The target was an HTH luxR-type domain-containing protein from unclassified Kiritimatiellaceae, possibly a single domain of it.

Target sequence: MLDMSRVFIVYSDWAFLKKIEAVISARSDLSLAGVYADEKNLVSALASTPPDLLLIDLDDNEQNRLGWIRQAVVQQPHLVTLVYAKEADDQCVFEAFQSGAYGFLLKEDIPGKLVESLEQVAAGGAPMSAVVARKVIQSFWKSKLYADVDYLSFREREILGLVSRGFTYAEIADEVSISPHTVHSHIKNIYGKLHVNGRKAALKKASLLGLIDTRNIPRTAG

Starting binder: SETFAELFFKAFREAQKEMKEYLAKEKEEKGAEAALELHSSKEFGLLFFNTVLDFMKEKIEKAKQ

Computed backbone of the complex, before any changes:
Amino acid sequence: MLDMSRVFIVYSDWAFLKKIEAVISARSDLSLAGVYADEKNLVSALASTPPDLLLIDLDDNEQNRLGWIRQAVVQQPHLVTLVYAKEADDQCVFEAFQSGAYGFLLKEDIPGKLVESLEQVAAGGAPMSAVVARKVIQSFWKSKLYADVDYLSFREREILGLVSRGFTYAEIADEVSISPHTVHSHIKNIYGKLHVNGRKAALKKASLLGLIDTRNIPRTAG
Amino acid sequence: SETFAELFFKAFREAQKEMKEYLAKEKEEKGAEAALELHSSKEFGLLFFNTVLDFMKEKIEKAKQ
Repeated sequence: MLDMSRVFIVYSDWAFLKKIEAVISARSDLSLAGVYADEKNLVSALASTPPDLLLIDLDDNEQNRLGWIRQAVVQQPHLVTLVYAKEADDQCVFEAFQSGAYGFLLKEDIPGKLVESLEQVAAGGAPMSAVVARKVIQSFWKSKLYADVDYLSFREREILGLVSRGFTYAEIADEVSISPHTVHSHIKNIYGKLHVNGRKAALKKASLLGLIDTRNIPRTAG
Repeated sequence: SETFAELFFKAFREAQKEMKEYLAKEKEEKGAEAALELHSSKEFGLLFFNTVLDFMKEKIEKAKQ
């Protein structure tokens, strides 16, 4: 079980901060060791008087604050970081965990469930609602599907688009001013990156990934 | 479901532990700034994804036993 005695809070809304302070003040096993809203003071305090727990609000300056979590992980690897936010946007939730967050709380669950969440962390659990958990899983699988898109070159995306519009290899070669042999090579690489064996499967997967518009796929090309 | 979610987050925490160890080694060898750059890179994000997938696959296979 984790020993969580000293707490830092990074806030964006003063009134909401007071709710968290009240929960921490009511417990004899916790102490509020610092309250921050800016990077310079937070980073300085992490270096000189590190806490056991960091509670960080992502509703303001999200991308910068994700960077503060990454920096905290490098600086203080034993620090437990919990994120809180008003909404569980899929991208935000996944990026928080990728940056090193141990758990994600909805503001609507605070203060009522904050103590329970801290106890879940101490027991090795991840404090989050079933809704948040589903969003993390969905975002993870969505990101996995889009990883194949990130590997396609600009040329490969152009060629895949022409394939979806029913162009033959010869027509593609003429369109992009390369040899038919080179078109063959690109299409082989595209199918490999999509983990498919043929045109029909490639177009289906590309449609699911948003790489092509299904309205442009000819019926007879099947 | 909540059971699948529990396995997923165990895999996530294990991947985070390996991530932290990797970053600590980078910090020792190349300094804190280099470790932070690595942690923020796309390549490290992909390494993290693959690690979560491997651990999740292992946990699902064990749960079927």

All structures and effects on binding were predicted by computer rather than measured.

## R13H and L23F

The mutant carrying R13H and L23F was predicted to bind more weakly than the template, the best design so far. In binder helix 1, His13 kept the arginine's contact with target Tyr102 and added Ala126. Phe23 rested against target Val74, whereas leucine had grazed Val73. Binder Lys20 and Phe49 lost contact with target Val73 and Phe94, respectively, perhaps offsetting those gains.

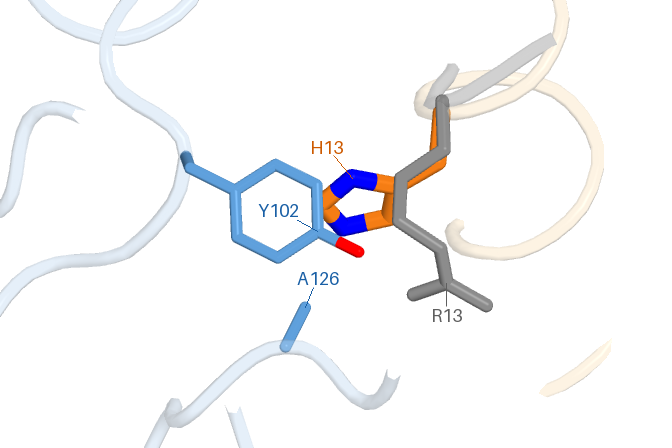
R13H beside target Tyr102 and Ala126, with the old side chain gray, the new one orange and target residues blue. The close-ups each come from a single predicted structure, whose polar contacts are dashed; only those that persist from model to model count as bonds in the text.

## A35G and L53A

Compared with the template, the A35G/L53A mutant ranked lower for predicted binding. Ala35 in binder helix 2 had touched target Val74, and Leu53 in helix 3 had nestled against target Phe140, Trp141 and Lys144. Their smaller replacements hardly reached the target, probably leaving hydrophobic surface uncovered.

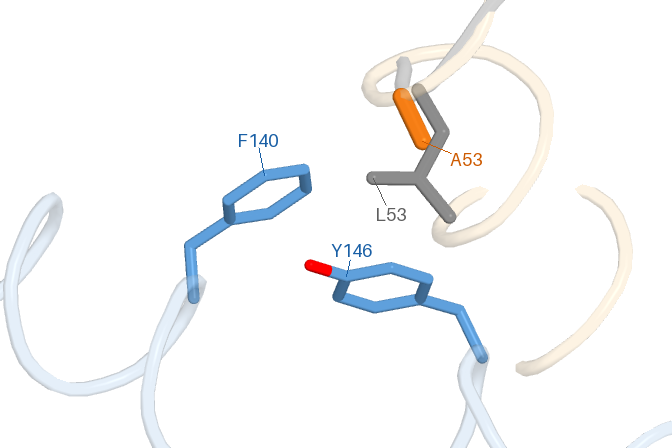
L53A with target Phe140 and Tyr146.

## K20L and K27T

The binder received K20L and K27T, and predicted binding weakened. These helix 1 lysines had hydrogen-bonded to the target backbone at Pro77 and Val74, respectively. Both bonds disappeared, although Leu20 still touched target Val73. Leucine has no side-chain donor, and threonine was probably too short.

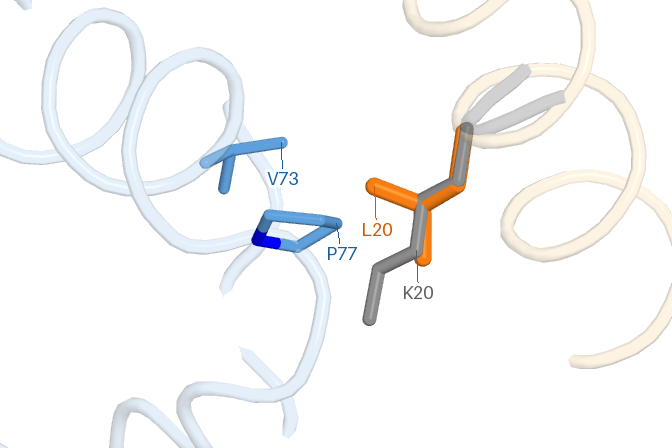
K20L with target Val73 and Pro77.

## K27R and L53F

With K27R and L53F, predicted binding was far worse. Binder Arg27 preserved the hydrogen bond to target Val74. Phe53 kept target Phe140 but exchanged Trp141 and Lys144 for Leu208, and the binder shifted. The ring may have fitted poorly in leucine's place, though neither mutation was tested alone.

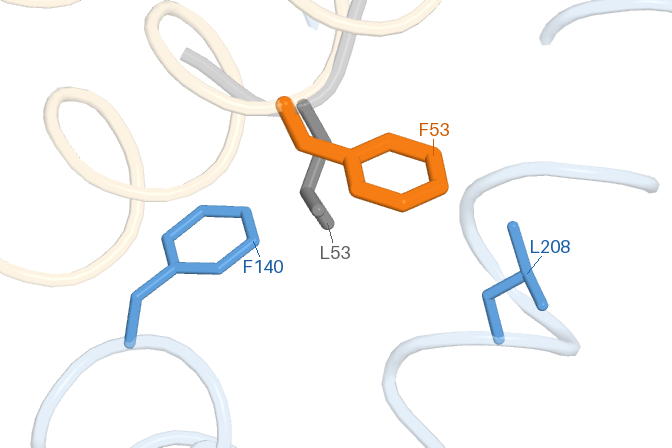
L53F with target Phe140 and Leu208.

## L46R and F49I

The L46R/F49I mutant was predicted to bind more strongly and became the template. In binder helix 3, Arg46 lay against target Asp148 instead of Tyr151, bringing positive charge to an acidic stretch. Ile49 retained target Phe140 and Ser143 and added Lys144, while the contact with Phe94 became less consistent. Either mutation could have supplied the gain.

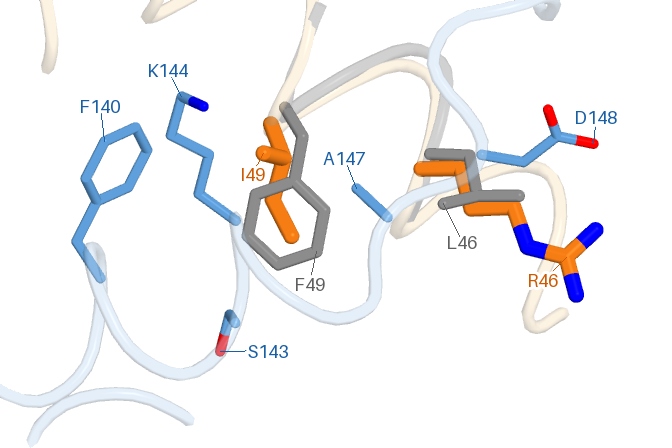
F49I and L46R with target Phe140, Ser143, Lys144, Ala147 and Asp148.

## F4Y and F44D

Against the new template, F4Y with F44D ranked higher for predicted binding, and both were kept. Tyr4 in binder helix 1 largely withdrew from target Trp141, while Asp44 in helix 3 gave up target Phe154 and only brushed Gln98. Those losses did not explain the improvement. It may have come from elsewhere, as binder Phe48 reached target Phe94 and binder Lys20 bonded to the target's Pro77 backbone.

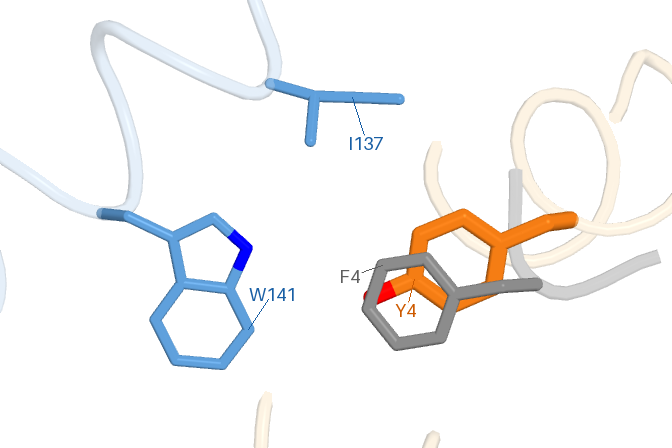
F4Y with target Ile137 and Trp141.

## F9V and K27R

F9V and K27R were introduced, and expected binding fell. Phe9 in binder helix 1 had spanned target Phe97, Met128, Ala133 and Val136, but valine reached only Met128. Since binder Arg27 again kept its bond to target Val74, the lost hydrophobic coverage seemed the likelier cause.

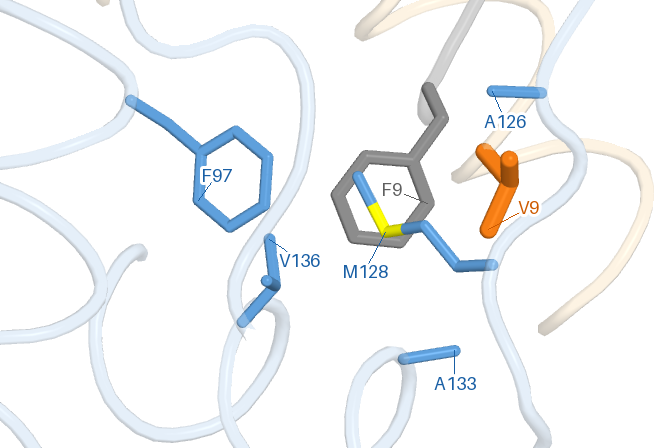
F9V with target Phe97, Ala126, Met128, Ala133 and Val136.

## F12M and L47M

With F12M and L47M, predicted binding was better, and this mutant became the template. Met12 in binder helix 1 kept target Phe94 and Phe97 but released Val136 and Phe140. Position 47 in helix 3 had no lasting target contact before or after. Binder Phe48 gained target Phe97, so flexible methionine may have made room for it, although the two mutations were not separated.

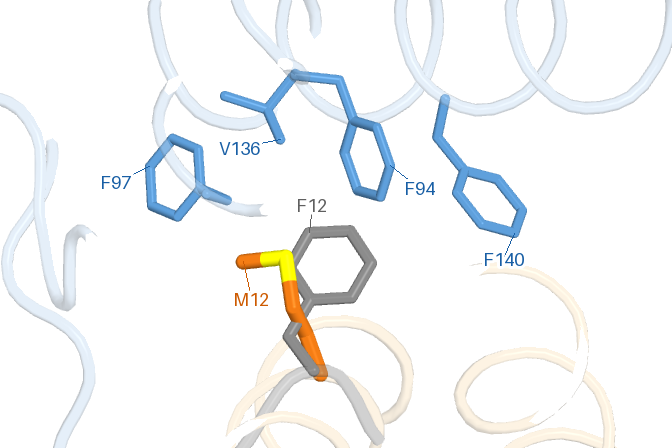
F12M with target Phe94, Phe97, Val136 and Phe140.

## R13H and A35P

The R13H/A35P mutant was predicted to bind far more weakly than the template. Binder His13 again touched target Tyr102 and Ala126, now also hydrogen-bonding to the Tyr102 backbone. Pro35 scarcely met target Val74, and binder Lys27 and Leu36 lost their hold on target Val74 and Arg70, respectively. Proline lacks a backbone amide hydrogen and may have disturbed helix 2.

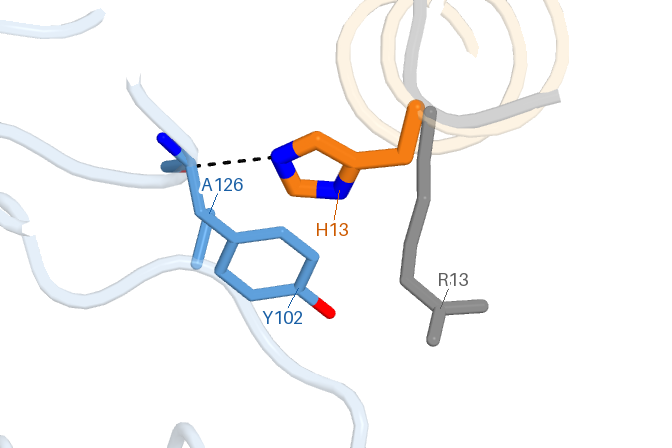
R13H with target Tyr102 and Ala126.

## F8V and Q16W

Relative to the template, F8V with Q16W ranked far lower for predicted binding. In binder helix 1, Val8 kept target Ile137 but traded Phe140 for Val136. Gln16 had hydrogen-bonded to the target backbone at Phe97 and Ala101. Tryptophan kept only the first bond and pressed against Val73, Ser99 and Gly100. The binder moved, pulling its Phe9 off target Ala133, Val136 and Ile137, perhaps to accommodate the bulky indole.

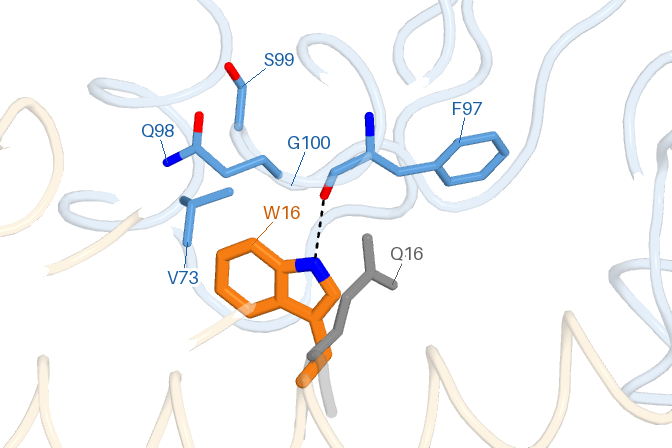
Q16W with target Val73, Phe97, Gln98, Ser99 and Gly100.

## M12L and V52I

M12L and V52I were made together, with essentially no net effect on predicted binding, so the template stayed. Binder Leu12 kept target Phe97 but lost Phe94, which Ile52 in helix 3 picked up alongside its existing Phe140 contact. One hydrophobic side chain may have compensated for the other.

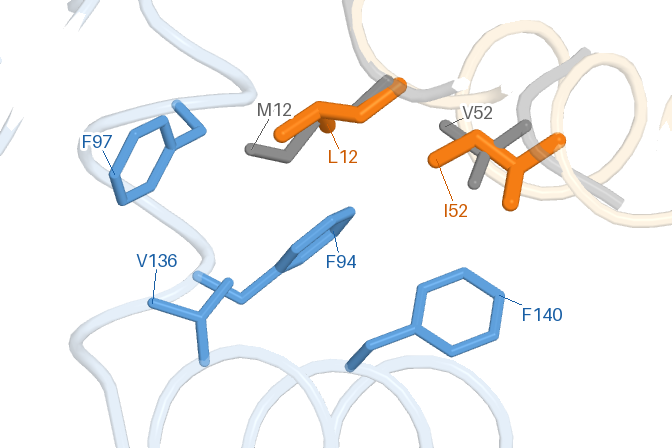
M12L and V52I with target Phe94, Phe97, Val136 and Phe140.

## K27H and H39Y

With K27H and H39Y, modelled binding was far worse. Binder His27 lost the hydrogen bond to target Val74. In helix 2, Tyr39 retained histidine's contacts with target Arg70, Val73 and Ser99, including the Ser99 backbone bond, but also lost Val74. Losing both holds on that valine may have mattered, though it did not clearly explain so large a drop.

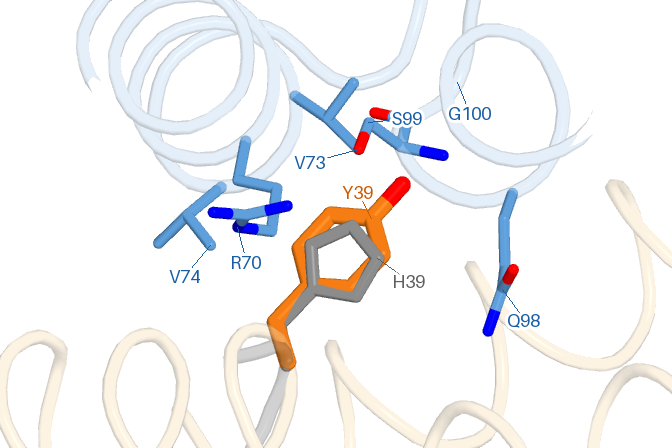
H39Y with target Arg70, Val73, Val74, Gln98, Ser99 and Gly100.

## R13Y and F48E

The R13Y/F48E mutant was predicted to bind much more weakly. Binder Tyr13 stayed on target Tyr102, bonded to its backbone and reached Phe97. Binder Phe48 had covered target Phe94, Phe97 and Gln98, whereas glutamate only skimmed Gln98, and the binder shifted. A charge probably suited this aromatic patch poorly, although every mutant replacing Arg13 had also ranked lower.

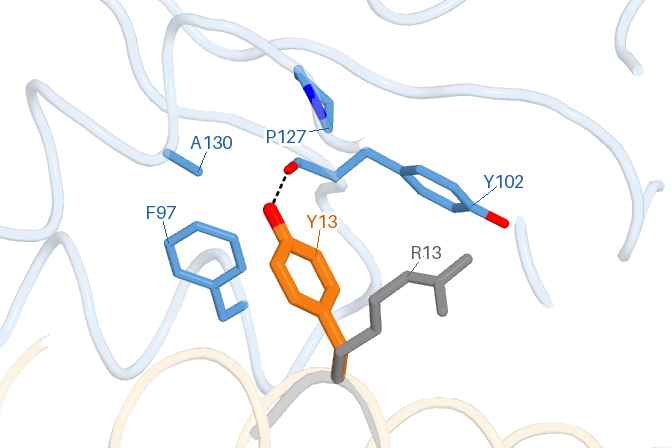
R13Y with target Phe97, Tyr102, Pro127 and Ala130.

## E29K and R46L

Set against the template, E29K with R46L ranked about equally for predicted binding and was not kept. Position 29 in binder helix 1 made no stable target contact with either charge. Binder Arg46 had by now formed a salt bridge with target Asp150, which leucine exchanged for contact with Ala147. The bridge thus seemed dispensable, hinting that F49I had mattered more in the earlier gain.

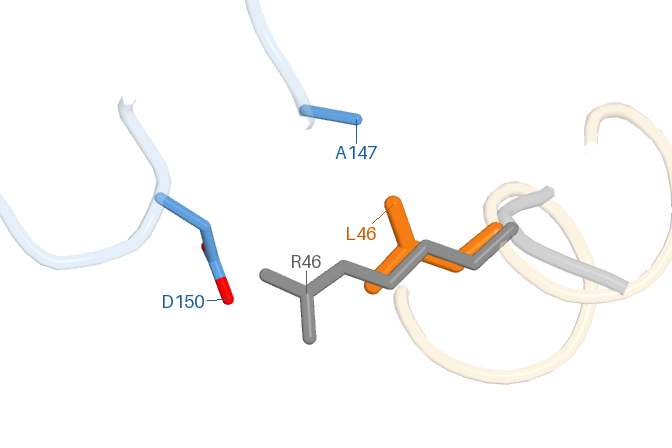
R46L with target Ala147 and Asp150.

## K20M and H39E

The binder was given K20M and H39E, and predicted binding fell sharply. The mutant could not be placed reliably on the target, so its contacts were unknown. Methionine could not reproduce binder Lys20's hydrogen bond to target Pro77. Glutamate probably matched poorly with the surface around target Val73, Val74 and Ser99 that binder His39 had occupied.

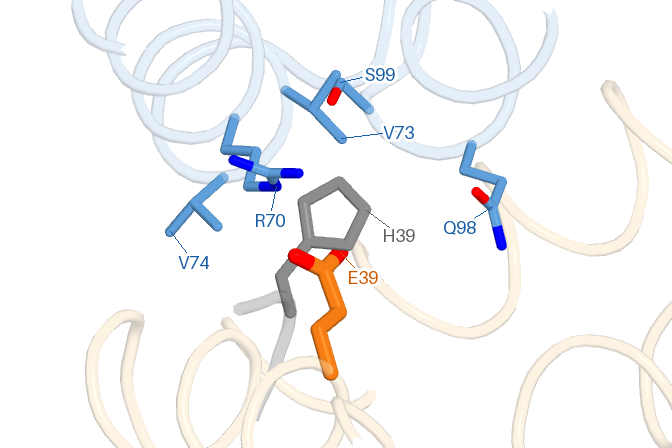
H39E laid onto the template's pose, with target Arg70, Val73, Val74, Gln98 and Ser99.

## What the predictions favored

The best design carried F4Y, F12M, F44D, L46R, L47M and F49I. It had a confidently modelled interface and was predicted to bind far better than the starting binder.

Final binder: SETYAELFFKAMREAQKEMKEYLAKEKEEKGAEAALELHSSKEDGRMFINTVLDFMKEKIEKAKQ

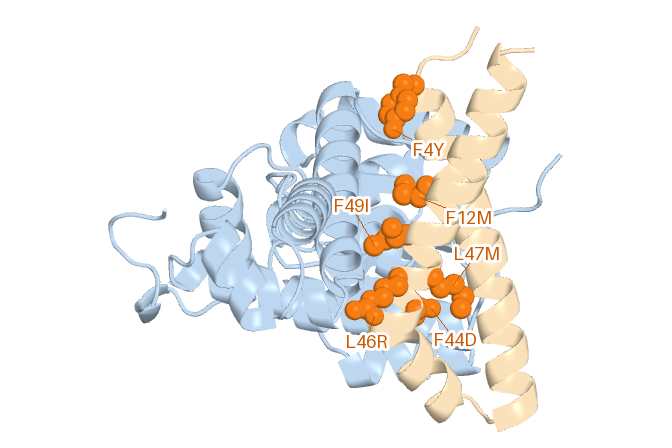
The final complex, with the target pale blue, the binder pale orange and the mutated side chains as orange spheres.

Because mutations came in pairs, preferences at single positions remained inferences. The predictions favored hydrophobic coverage of the target surface around Phe94, Phe97, Met128, Ile137 and Phe140. On the binder, that meant phenylalanine at 8, 9 and 48, with nonaromatic hydrophobic residues at 12, 49, 52 and 53.

They also favored hydrogen bonds to the target backbone, from binder Gln16 to Phe97 and Ala101, Lys20 to Pro77, Lys27 to Val74, and His39 to Ser99. Binder Arg13 against target Tyr102 and Ala35 against target Val74 appeared worth keeping, while position 46 accepted arginine or leucine.

The changes to avoid, by these predictions, were small side chains at binder positions 8, 9 or 53, bulkier rings at 16, 39 or 53, glycine or proline at 35, glutamate at 39 or 48, and replacement of the lysines at 20 and 27.